The starting design is an antibody Fv of 228 residues, modelled against an excisionase from Sphingomonadales. It sits across a helix of the target and the loop that follows, reaching out to a strand on one side and another helix on the other.

Target sequence: MGTTSTIEPIALPPKMAFAAIGVGVTKGYELIAAGELETFKIGRATRITTSSIKALVARRLEAQSKDAA

Starting design: VH: QVQLQESGPGLVKPSETLSLTCSVSGASMRGYQWIWIRQPAGKGLEWIGRFNKNLGANYNPSLRSRVTMSVDTSKNQFSLKLTSVTAADTAVYYCARANFDLESNKMDVYWGQGTLVTVSS VL: DIQMTQSPATLSASVGDRVSITCRASQSLFGMVAWYQQKPGKAPKLLIYKASNLASGVPSRFSGSGSGSEFTLTISSLQPDDFAIYYCQQLFDPPFTFGQGTKVEIK

Residues are numbered sequentially along each chain, not by an antibody scheme. All structures and outcomes here are computed predictions, judged at the interface, and none is measured.

VH Gln33, Arg50 and Asn52 hydrogen bond to the backbone of target Ala33, Ala34 and Gly35, where the helix ends. VH Leu55 lies along the following loop, and VH Asn54 meets target Arg59. In CDR-H3, VH Phe100 and Leu102 cover the helix around target Ala34, while VH Glu103 forms a salt bridge with target Arg60. VL Phe30, Met32 and Phe92 gather around target Tyr29. VL Lys50 pairs with target Glu30, and VL Asp93 with target Lys41. Each variant is made from the working design, the best so far, and compared with it.

The variant VH R50I/VL F30Y is less likely to bind, by the model. VH Arg50, in CDR-H2, donates a hydrogen bond to the backbone of target Ala33, which an isoleucine side chain cannot do. VL Phe30, in CDR-L1, rests against target Val25 and Tyr29, and tyrosine adds a hydroxyl to that ring. The variant cannot be placed reliably on the target, so its contacts are unknown, and neither change can be blamed alone. The starting design stays.

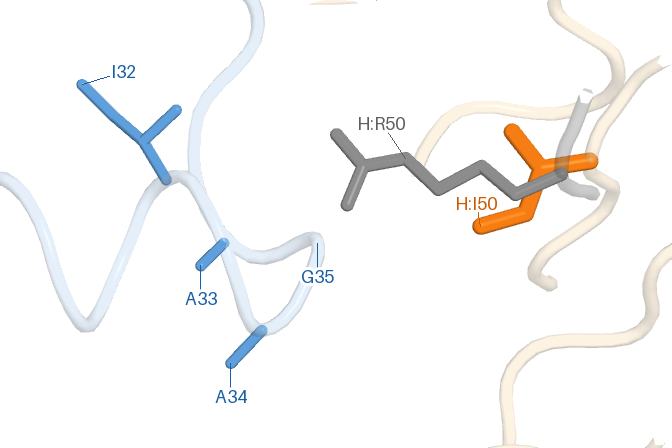
VH R50I near target Ile32, Ala33, Ala34 and Gly35, with the old side chain in gray, the new one in orange and target residues in blue. Throughout, dashed lines are the polar contacts of just the one model drawn; a bond that most other predictions lack is treated as absent in the text.

With VH R50K alone, predicted affinity falls. Lysine keeps the positive charge, yet the model again finds no dependable arrangement of the complex. Charge alone therefore seems insufficient: arginine's longer reach and flat guanidinium group may be needed to meet the backbone carbonyl of target Ala33. VH Arg50 is retained.

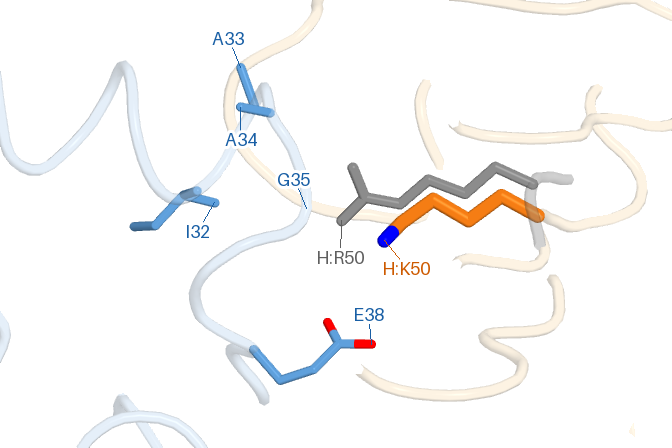
VH R50K beside target Ile32 to Gly35 and Glu38.

VH E103D, in CDR-H3, is expected to help. Aspartate makes the same salt bridge to target Arg60 as glutamate, with one methylene fewer. Nearby, VH Phe100 loses contact with target Glu30, and VH Leu102 with target Ala34, so the contacts do not explain the gain. One possibility is that a shorter side chain gives up less freedom when it pairs with the arginine. This variant becomes the working design.

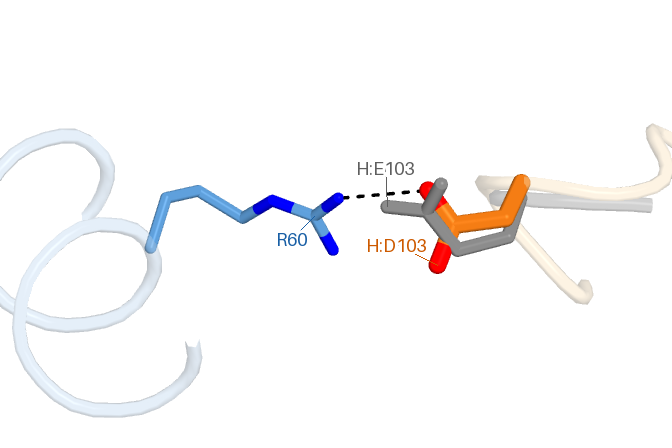
VH E103D and target Arg60.

Predicted affinity is lower with VL F96I, in CDR-L3. The phenylalanine only grazes target Ala33, and isoleucine makes no consistent contact with the target. More happens across the Fv: VH Arg50 loses its hydrogen bond to target Ala33 and VH Gln33 no longer rests on target Ala34, although VH Leu102 regains that alanine. The ring may act as a support for the VH residues that hold the end of the helix. The change is dropped.

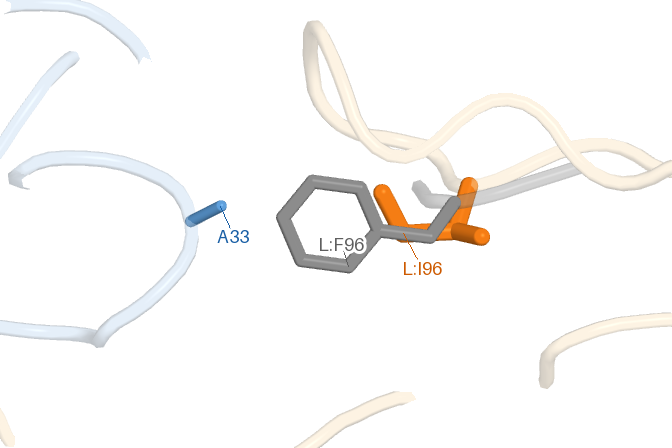
VL F96I next to target Ala33.

For VH F100G/VL D93N, predicted affinity falls sharply. Glycine removes the CDR-H3 ring that covers target Ala33 and Ala34 in the working design, and it may loosen the loop. Asparagine removes the charge with which CDR-L3 pairs with target Lys41. Either loss could matter, but they come together and the resulting complex is too uncertain to inspect. Neither change is kept.

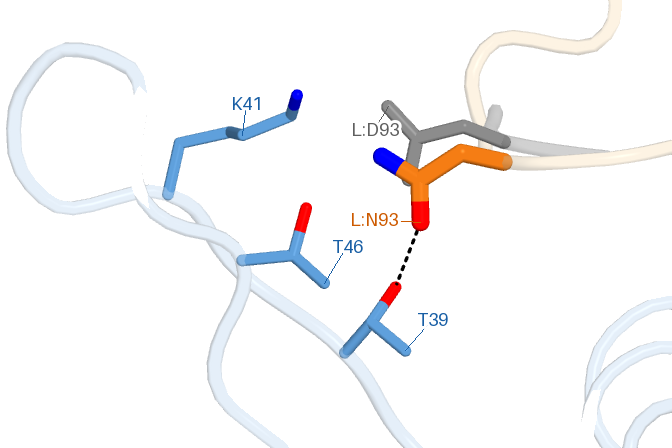
VL D93N with target Thr39, Lys41 and Thr46.

VH N54Y, in CDR-H2, makes the Fv much less likely to bind, by the model. In the working design, the asparagine hydrogen bonds to target Glu36 and lies against target Arg59. A small amide suits this charged patch, and a bulky ring may be unable to fit or to reproduce the bond. That remains an inference, because the variant has no trustworthy placement. VH Asn54 stays.

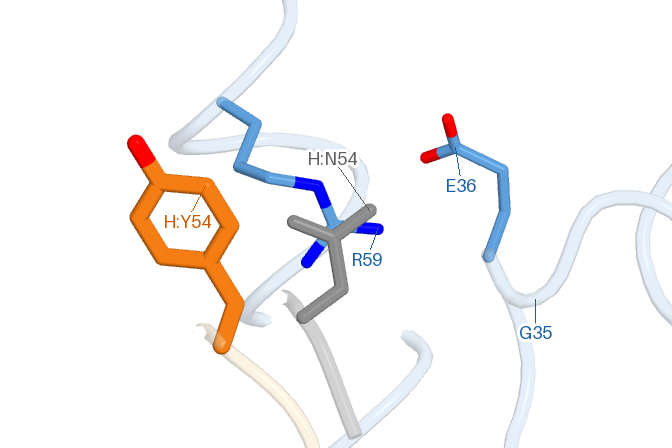
VH N54Y among target Gly35, Glu36 and Arg59.

With VL L91V/F92K, two adjacent changes in CDR-L3, the modelled interface improves. Valine brushes target Ala33 as lightly as leucine does. Lysine takes over the phenylalanine's contact with target Tyr29, a reasonable exchange because its methylene chain can lie along an aromatic ring while its charge stays solvated. Elsewhere, VH Leu102 recovers target Ala34 and VL Asp93 gains a hydrogen bond to target Thr46. The pair may let the loop settle better, though their separate shares are unknown. Both are carried forward.

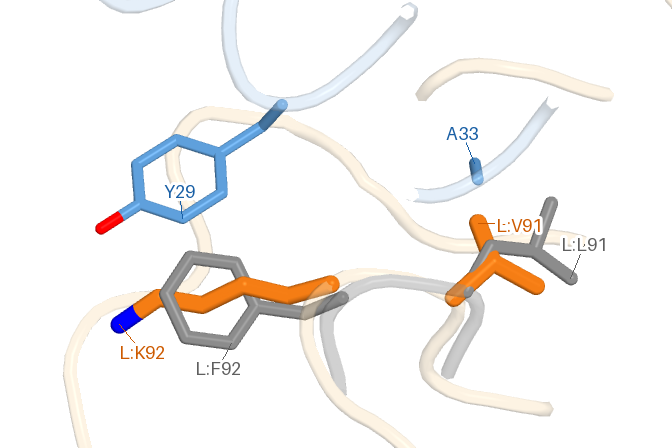
VL L91V/F92K with target Tyr29 and Ala33.

VH R50G/VL F30V is expected to hurt. VH Arg50 by now bonds to the backbone of both target Ile32 and Ala33, and glycine offers no lasting contact in its place. VL Val30 still meets target Val25 and Tyr29 and adds target Thr26. Losing the arginine is a plausible cause, given the result with lysine, but losing the VL ring may also count. The working design is unchanged.

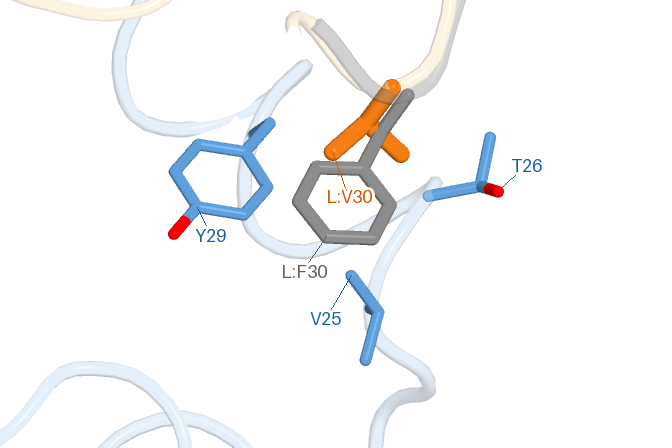
VL F30V beside target Val25, Thr26 and Tyr29.

The modelled interface deteriorates with VH L102Q. Leucine lies against target Leu31, Ala34 and Glu36, and its backbone hydrogen bonds to target Lys27. Glutamine gives these up for a hydrogen bond to target Arg60. At the same time, VH Asp103 loses its salbridge to that arginine, and VH Asn105 loses a hydrogen bond to target Lys27. The polar side chain seems to draw CDR-H3 away from a largely nonpolar seat, disturbing its neighbours as it goes. Leucine is kept.

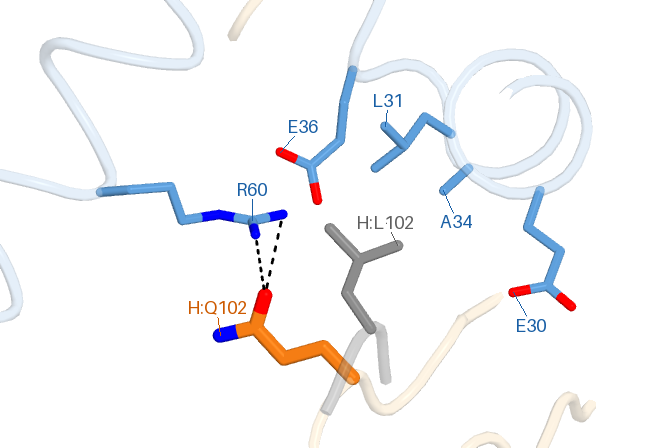
VH L102Q with target Glu30, Leu31, Ala34, Glu36 and Arg60.

VL D93Y leaves predicted affinity about the same. Aspartate has a salt bridge to target Lys41 and a hydrogen bond to target Thr46. Tyrosine instead hydrogen bonds to target Tyr29 and spreads over target Tyr29, Ile32, Thr39 and Thr46. The broader packing appears to make up for the lost charge pair without bettering it, and the working design keeps VL Asp93.

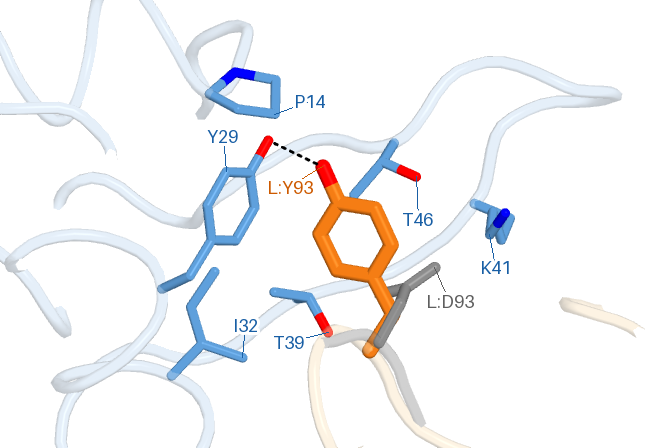
VL D93Y amid target Tyr29, Ile32, Thr39, Lys41 and Thr46.

With VL M32F, in CDR-L1, predicted affinity is much lower. Both side chains touch target Tyr29 and Glu30. VH Phe100 gains contact with target Glu30, while VH Asn105 loses its bond to target Lys27. These small shifts hardly account for so large an effect. Flexible methionine may follow the helix surface in a way that a rigid ring cannot, and it stays in place.

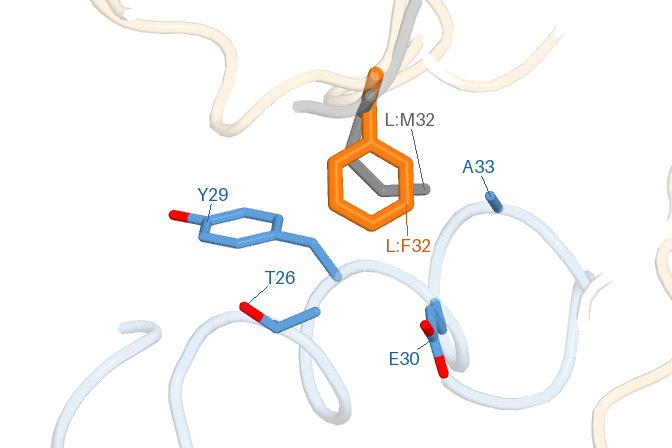
VL M32F facing target Thr26, Tyr29, Glu30 and Ala33.

VH L55H/VL F30Y is more likely to bind, by the model. In CDR-H2, histidine keeps leucine's contacts with target Leu37 and Glu38 and trades target Gly35 for Ser52. VL Tyr30 covers target Val25 and Tyr29 as phenylalanine does, and VH Phe100 shifts from target Ala33 to Glu30. Both new side chains add polarity while preserving packing, which may suit partly exposed sites, but neither can be credited alone. The result also suggests that VL F30Y was not the main difficulty when it accompanied VH R50I. Both changes enter the working design.

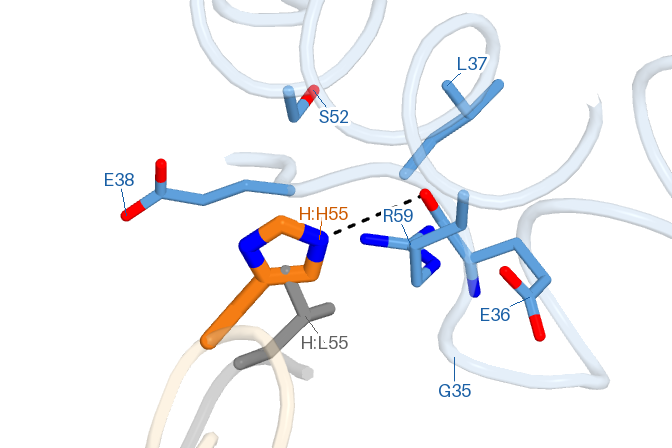
VH L55H alongside target Gly35 to Glu38, Ser52 and Arg59.

VL Y30F/K92F restores two starting phenylalanines, and the modelled interface deteriorates markedly. VL Phe30 holds target Val25 but loses target Tyr29, while VL Phe92 touches that tyrosine as lysine does. VH Phe100 regains target Ala33. The hydroxyl, the amine or both seem valuable around target Tyr29, where simply making the binder more hydrophobic does not pay. VL Tyr30 and Lys92 remain.

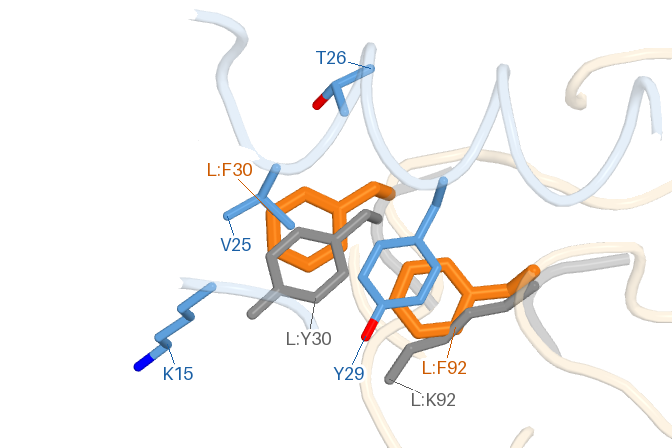
VL Y30F/K92F with target Lys15, Val25, Thr26 and Tyr29.

VL Y30E is expected to hurt badly. It replaces the ring lying over target Val25 and Tyr29 with a flexible acid. The model cannot settle how this variant sits, so no new contacts can be read. A carboxylate is costly to strip of water and is probably a poor partner for these largely nonpolar surfaces. The change is discarded.

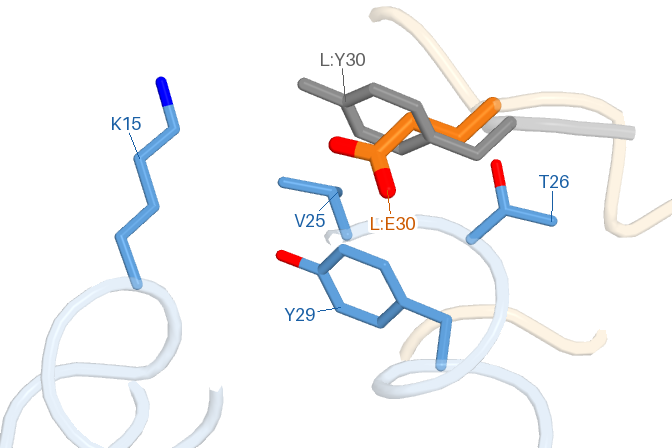
VL Y30E, with the variant laid onto the earlier design's pose, near target Lys15, Val25, Thr26 and Tyr29.

With VL Y30L, predicted affinity falls. Leucine still reaches target Val25 and Tyr29, and the penalty is smaller than with glutamate. However, VL Lys50 loses its packing against target Glu30, VL Asp93 its packing against target Thr46, and VH Asn105 its bond to target Lys27, while VH Phe100 picks up target Ala33. The tyrosine may help set the angle of the whole Fv, and it is retained.

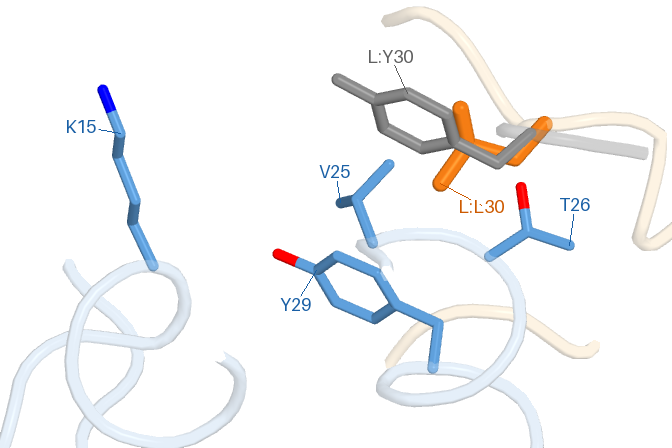
VL Y30L beside target Lys15, Val25, Thr26 and Tyr29.

The variant VH N52S/VL D93S is less likely to bind, by the model. VH Asn52 rests on target Gly35 and hydrogen bonds to its backbone, whereas serine scarcely reaches it. VL Ser93 only skims target Ile32, giving up aspartate's salt bridge to target Lys41 and its contacts with target Thr46. VH Phe100 again gains target Ala33. Serine looks too short at both sites, although the two costs cannot be separated. Neither change is adopted.

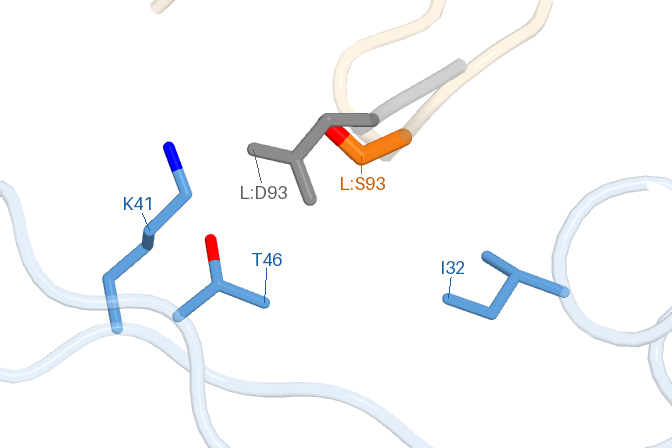
VL D93S with target Ile32, Lys41 and Thr46.

Predicted affinity is lower for VH F100H/VL Y30V. Histidine keeps phenylalanine's contact with target Ala34 but not with target Glu30. Valine touches target Val25 and Tyr29, as tyrosine does, and also target Thr26. Within CDR-H3, VH Leu102 loses target Ala34 and VH Asn105 loses its bond to target Lys27. Smaller side chains may cover the helix less snugly, with either or both responsible. The working design stands.

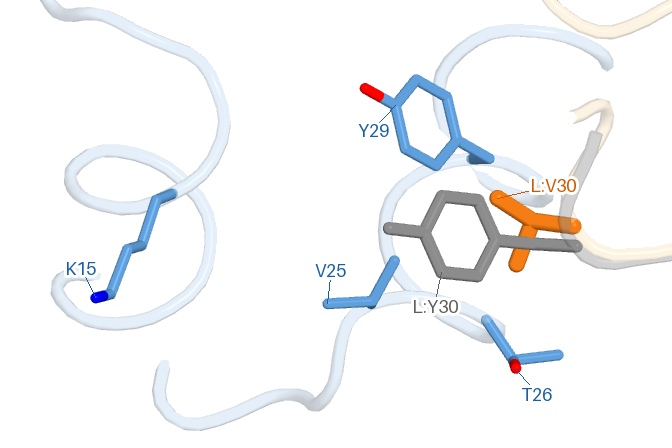
VL Y30V near target Lys15, Val25, Thr26 and Tyr29.

With VH N52Y, predicted affinity rises. Tyrosine gives up asparagine's hydrogen bond to target Gly35 but still lies against it, extends over target Glu38 and bonds to the backbone of target Thr39. VH Asn58 also gains a hydrogen bond to target Thr39, and VL Val91 closes onto target Ala33. In exchange, VH His55 leaves target Leu37 and Glu38, and VH Leu102 leaves target Glu36. The long ring apparently spans the loop and anchors CDR-H2 to the strand beyond, outweighing those losses. The change is kept.

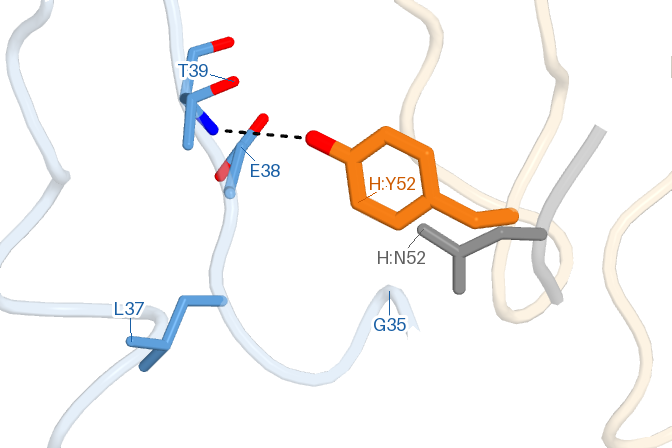
VH N52Y with target Gly35, Leu37, Glu38 and Thr39.

The best design overall carries VH N52Y/L55H/E103D and VL F30Y/L91V/F92K. Its predicted affinity is far higher than that of the starting design, and its interface is modelled with confidence.

Final design: VH: QVQLQESGPGLVKPSETLSLTCSVSGASMRGYQWIWIRQPAGKGLEWIGRFYKNHGANYNPSLRSRVTMSVDTSKNQFSLKLTSVTAADTAVYYCARANFDLDSNKMDVYWGQGTLVTVSS VL: DIQMTQSPATLSASVGDRVSITCRASQSLYGMVAWYQQKPGKAPKLLIYKASNLASGVPSRFSGSGSGSEFTLTISSLQPDDFAIYYCQQVKDPPFTFGQGTKVEIK

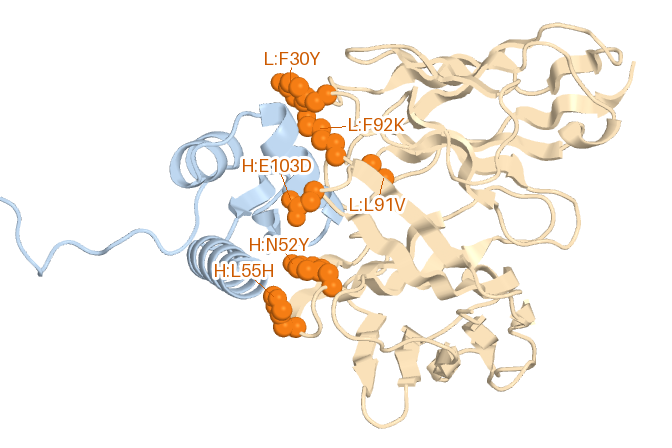
The whole final complex, with the target in pale blue, the binder in pale orange and side chains that differ from the start as orange spheres.

Against this target, the predictions favor a binder that hydrogen bonds to exposed backbone at the end of the helix and on the strand beyond. VH Arg50 and Gln33 hold target Ile32 to Ala34, and lysine does not substitute for the arginine. VH Tyr52 and Asn58 reach target Thr39. The helix face is best covered by large nonpolar side chains, as with VH Phe100 and Leu102, with VL Phe96 as a likely support. Around target Val25 and Tyr29, the favored set is VL Tyr30, a flexible Met32, and Lys92 together with Val91.

Charge pairs surround this core: VH Asp103 with target Arg60, where the shorter acid is preferred, VH Lys53 with target Glu36, VL Lys50 with target Glu30, and VL Asp93 with target Lys41, although tyrosine does about as well at VL 93. The predictions argue against bulky rings at VH 54 and VL 32, an acid or a smaller aliphatic residue at VL 30, a polar residue at VH 102, phenylalanines at both VL 30 and 92, and trimming VH Arg50, VH Phe100 or VL Phe96.